Researcher: The surface this minibinder covers is a largely hydrophobic patch of strands, loops and a helix on an archaeal metallopeptidase.

The target sequence is: MVIAYEPAPDVKRRLVELIAEQGFANVDPSKIYCFRSRGSKSERILARIWSFPKIWQMALFMPPRYVIEVLSERYDKLSKERQDNVLIHELKHIPKKFSGGLRTHHKENPKHLQK

The 70-residue starting binder is: GDAREEDYPPGSIPRKKNRFKSNGIMAALLKVLKEEAIENGSASQAILDYMDYLIARNKRIAAELNEELE

How do they meet?

Modeller: All structures and outcomes here are computed, and none is measured. The binder's first helix lies across target Tyr33, Phe35, Trp50 and Phe52, while its second covers target Trp56, Leu60 and Phe61. Each step mutates the current lead, initially the starting binder, and is compared with it.

Researcher: Does A28V with L33W leave affinity intact?

Modeller: No, predicted affinity drops sharply. In the lead's first helix, Ala28 rests on target Phe35, and Leu33 sits among target Tyr33, Phe52, Met62 and Arg65. The variant cannot be placed reliably, perhaps because one or both larger side chains crowd the interface.

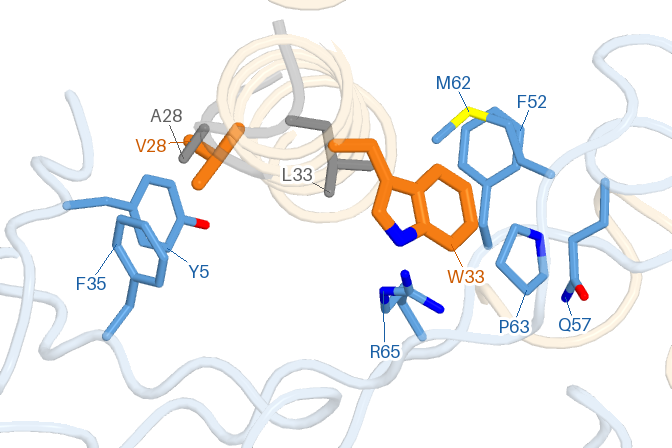
L33W and A28V near target Phe35, Phe52 and Met62, with old side chains gray, new ones orange and target residues blue. Throughout, dashed lines are the polar contacts of just the one model drawn; only those that persist from model to model count as bonds in the text.

Researcher: Are R4Q, L30F and E36D likely to strengthen binding?

Modeller: No, they are predicted to weaken it greatly, leaving no dependable pose. Removing the binder's positive charge near target Arg44 looks helpful. However, binder Leu30 contacts target Phe52 and Trp56, and binder Glu36 hydrogen-bonds to target Tyr33, so a bulkier ring or shorter acid may fit poorly.

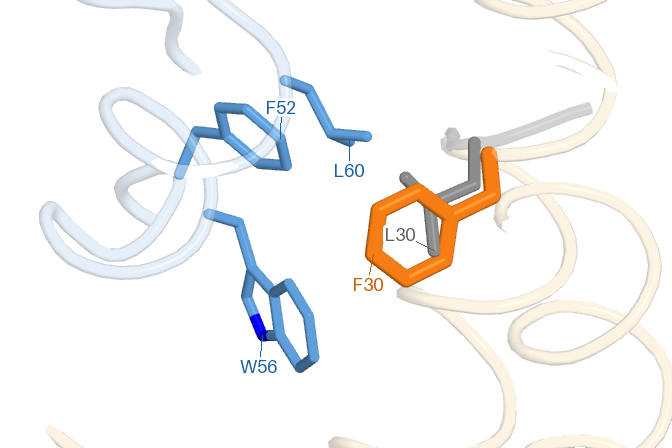
L30F beside target Phe52, Trp56 and Leu60.

Researcher: Up, down or flat: how does S22M with E36F affect binding?

Modeller: Far down in the prediction, with the binder's placement uncertain. Binder Ser22 normally lies against target Trp50, where methionine needs more room. Phenylalanine also cannot supply binder Glu36's hydrogen bond to target Tyr33. Either could be responsible.

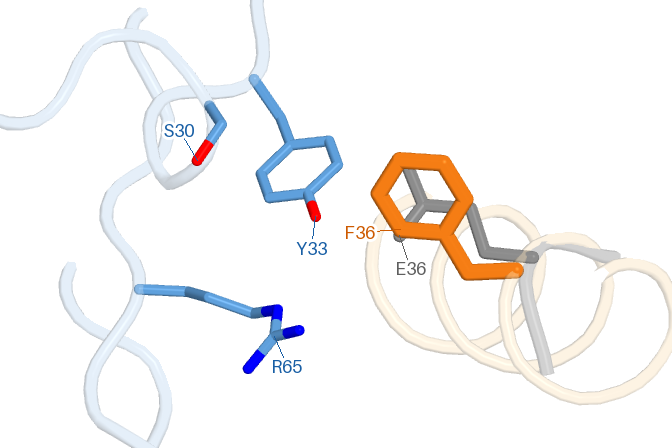
E36F beside target Ser30, Tyr33 and Arg65.

Researcher: Does affinity hold with E5D and E67S?

Modeller: Yes, predicted affinity is about the same, and the lead stays. Neither binder glutamate has a steady target contact. The pose shifts and the new loop Asp5 grazes target Leu102 and Thr104, while Ser67 in the binder's second helix remains unengaged.

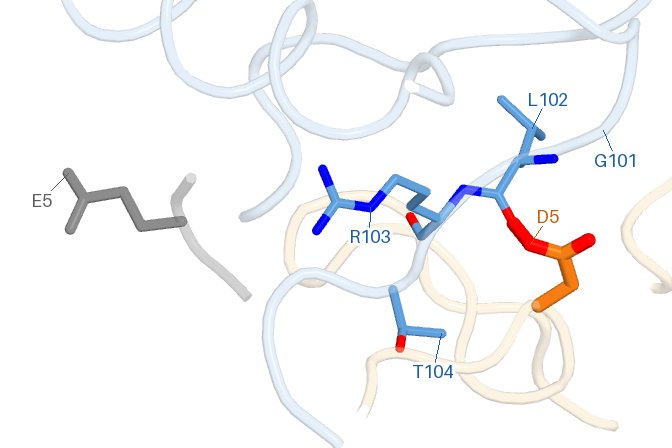
E5D near target Leu102 and Thr104.

Researcher: Is I25V with E36D likely to tighten binding?

Modeller: No, weaker binding is predicted. Binder Ile25 touches target Tyr5, Phe35, Trp50 and Val67, whereas valine reaches only Tyr5 and Trp50. Binder Asp36 keeps the hydrogen bond to target Tyr33 but loses the packing against it. The pose shifts and other contacts loosen, suggesting that side-chain reach matters.

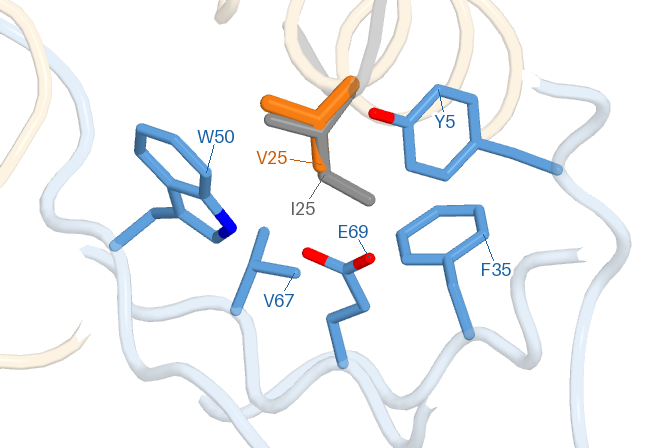
I25V among target Tyr5, Phe35, Trp50 and Val67.

Researcher: Up, down or flat for A3W with E70Q?

Modeller: Far up, by prediction, making this the current lead. Binder residue 3 has no steady contact before or after, and the terminal Gln70 only begins to brush target Met1. The pose shifts, however: binder Phe20 meets target Met1 and Ile3, and binder Lys21 gains a backbone hydrogen bond to target Tyr5. The benefit may be indirect, and neither mutation can claim it alone.

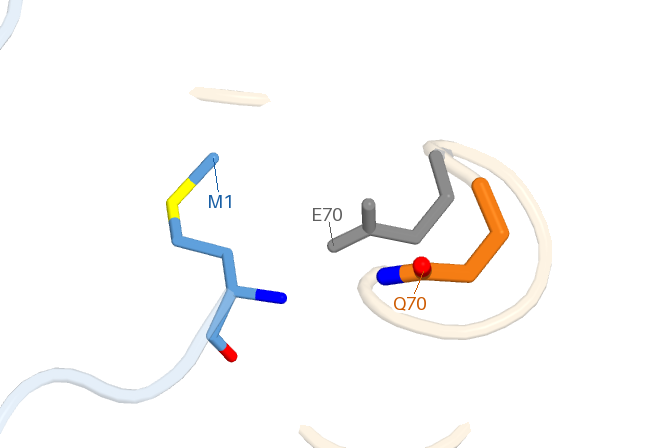
E70Q near target Met1.

Researcher: Do N18D, I25L and L33Y leave affinity intact?

Modeller: No, computed affinity falls steeply, and no reliable pose emerges. Binder Asn18 only skims target Trp50, but binder Ile25 and Leu33 each nestle among four target residues. Altered branching or a large ring may disrupt those fits.

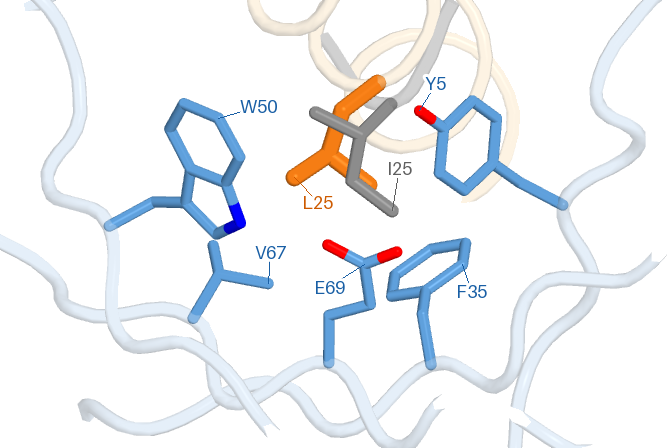
I25L among target Tyr5, Phe35, Trp50 and Val67.

Researcher: Are S22W, I47F and L54D likely to strengthen binding?

Modeller: No, modelled binding is much weaker. Binder Trp22 keeps target Trp50 and adds Pro53, but binder Phe47 loses isoleucine's contacts with target Leu60 and Phe61. Binder Asp54 scarcely reaches target Trp56, where leucine packed, and its charge probably suits that hydrophobic patch poorly.

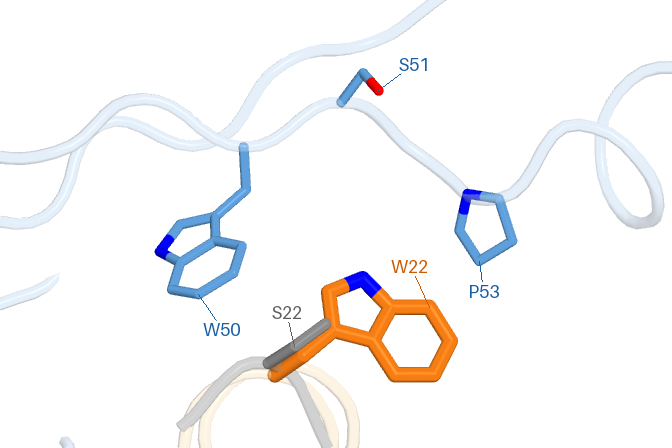
S22W beside target Trp50 and Pro53.

Researcher: Up, down or flat for D2A with Y50L?

Modeller: Far down, as predicted. Binder position 2 has no steady contact either way. On the binder's second helix, Leu50 keeps tyrosine's contact with target Leu60 and adds Ala59. That does not explain the drop, though the shifted pose separates binder Phe20 from target Met1 and binder Lys21 from target Ile3.

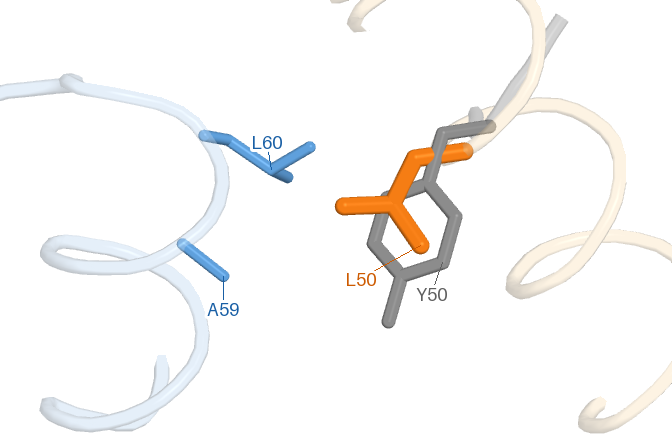
Y50L beside target Ala59 and Leu60.

Researcher: Does K17R with L54A preserve affinity?

Modeller: Yes, predicted affinity holds, and the lead is unchanged. Binder Arg17 loses lysine's contact with target Met1, while binder Ala54 still touches target Trp56. Binder Met26 and Leu30 lose that tryptophan, but binder Tyr50 gains it, possibly compensating.

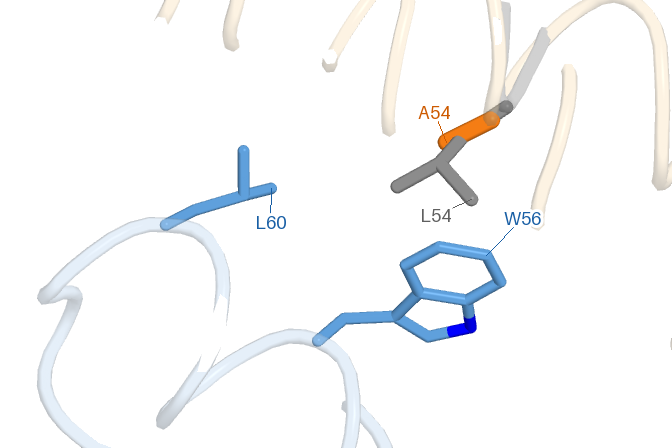
L54A beside target Trp56 and Leu60.

Researcher: Are F20A, K21R and S22R likely to improve binding?

Modeller: No, the prediction is neutral, so none is kept. Binder Ala20 gives up target Met1 and Ile3. Both new arginines retain contact with target Trp50, and binder Arg21 keeps the backbone hydrogen bond to target Tyr5. The phenylalanine's packing seems dispensable in this combination.

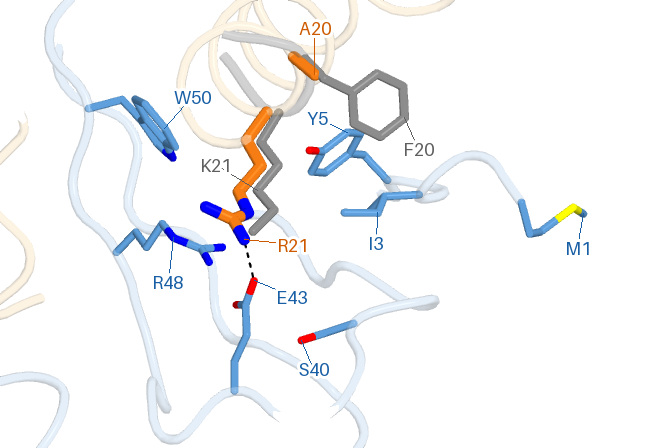
K21R and F20A near target Met1, Ile3, Tyr5 and Trp50.

Researcher: Up, down or flat for D2A, N18F and M51I?

Modeller: Up in predicted binding, and this becomes the current lead. Binder Ala2 now rests against target His93 and Leu102, and binder Phe18 turns a glancing contact with target Trp50 into packing. Binder Ile51 keeps target Leu60 but loses Met62. Binder Gly1 also gains hydrogen bonds from its backbone to target Glu90 and to the strand backbone at target Ala47 and Ile49. That anchoring plausibly helps, although D2A did not produce it alongside Y50L.

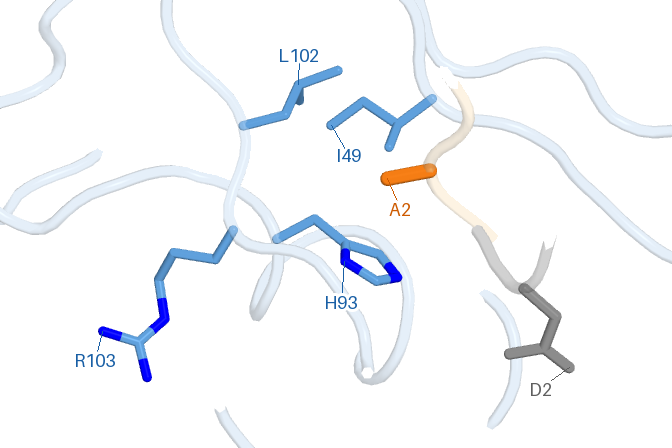
D2A near target Ile49, His93 and Leu102.

Researcher: Does R4N with V32F leave affinity intact?

Modeller: No, predicted affinity drops heavily. Binder Phe32 keeps target Tyr33 and Phe35 and adds Pro7, while binder Asn4 loses a faint contact with target Thr104. The binder's first three residues lose contacts with target Ile49, Leu102 and Ile45, which may outweigh the added packing.

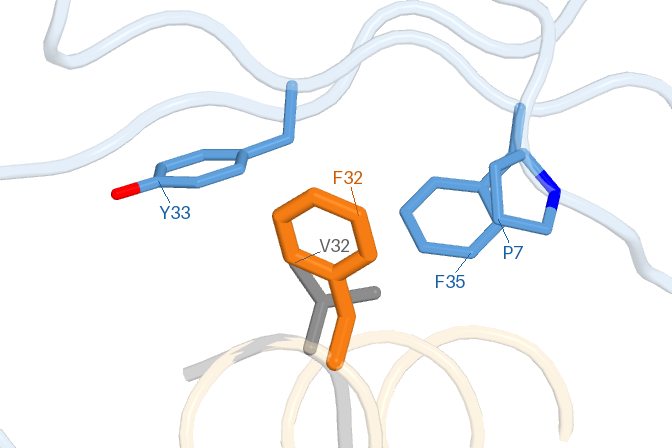
V32F beside target Pro7, Tyr33 and Phe35.

Researcher: Is I25V with L33F likely to strengthen binding?

Modeller: No, it is expected to weaken it greatly. Binder Val25 again keeps only target Tyr5 and Trp50. Binder Phe33, despite its size, loses target Tyr33 and Phe52, and binder Ile47 leaves target Leu60 and Phe61. Shape appears to matter as well as hydrophobicity.

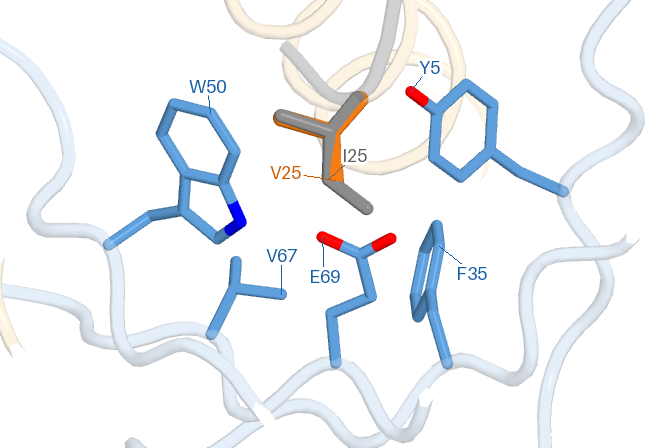
I25V among target Tyr5, Phe35, Trp50, Val67 and Glu69.

Researcher: Up, down or flat for A28T with E36D?

Modeller: Far down in the prediction, without a trustworthy pose. Threonine brings a branched, polar group where alanine meets target Phe35, and aspartate shortens the reach toward target Tyr33. Every variant containing E36D fares worse, but none isolates it.

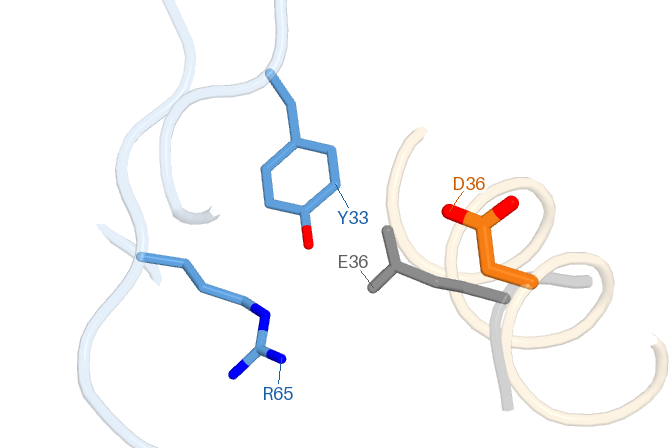
E36D beside target Tyr33 and Arg65.

Researcher: Does affinity hold with A2E and K21R?

Modeller: No, modelled affinity drops. Binder Glu2 exchanges alanine's packing against target His93 and Leu102 for marginal contact with target Ile45 and Arg48, and binder Gly1 loses hydrogen bonds. Binder Arg21 trades target Ile3 for the like-charged Arg48. Since K21R appeared in a neutral combination, A2E is the likelier cause.

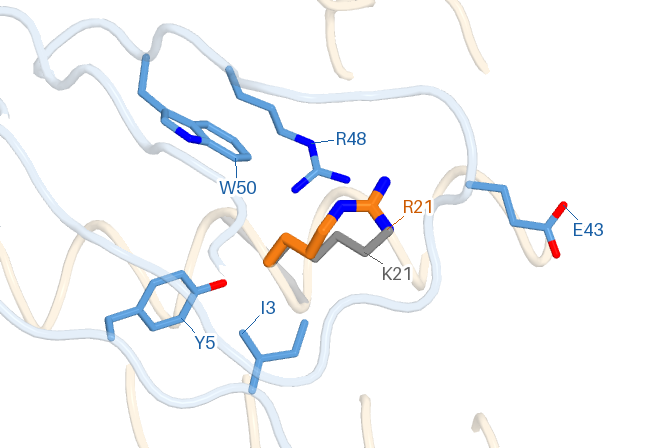
K21R near target Ile3, Tyr5, Arg48 and Trp50.

Researcher: Are G1I, A28W and L33V likely to tighten binding?

Modeller: No, predicted binding is far weaker. Binder Ile1 touches target Ile45 but forfeits glycine's hydrogen bonds. Binder Trp28 adds target Tyr5, while binder Lys21 loses its hydrogen bond to that residue, and binder Val33 no longer reaches target Tyr33. The new contacts apparently cannot repay those losses.

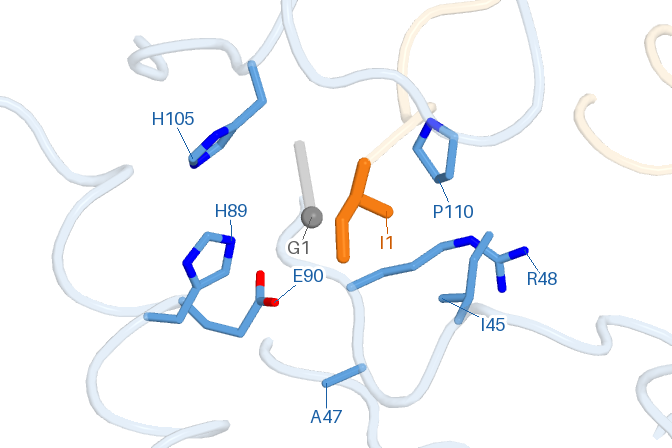
G1I near target Ile45, Ala47 and Glu90.

Researcher: Which design ranks best overall?

Modeller: The one carrying D2A, A3W, N18F, M51I and E70Q, predicted to bind far better than the start, with a confidently modelled interface.

Its sequence is: GAWREEDYPPGSIPRKKFRFKSNGIMAALLKVLKEEAIENGSASQAILDYIDYLIARNKRIAAELNEELQ

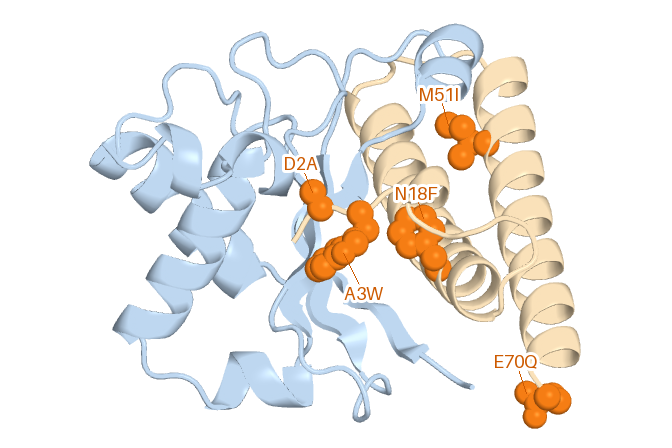
The whole final complex, with the target pale blue, the binder pale orange and side chains that differ from the start as orange spheres.

Researcher: What does this target want from a binder?

Modeller: The predictions favor closely fitted aliphatic side chains on the binder's first helix: Ile25, Leu29, Leu30, Val32 and Leu33 against the target's aromatic surface. They also favor a small Ala28 facing target Phe35, and a Glu36 long enough to both pack against and hydrogen-bond to target Tyr33. On the binder's second helix, Ile47, Tyr50, Ile51 and Leu54 provide hydrophobic cover for target Trp56, Leu60 and Phe61. The best design also has a small Gly1 and Ala2, which seem to let its backbone reach a target strand, and an aromatic Phe18 against target Trp50.

Because the mutations come in groups, individual preferences remain inferences. Still, the predictions argue against reshaping binder positions 25 and 33, enlarging 1 or 28, shortening 36, or placing an acid at 2 or 54. Extra contacts from a bigger side chain often come with lost contacts elsewhere.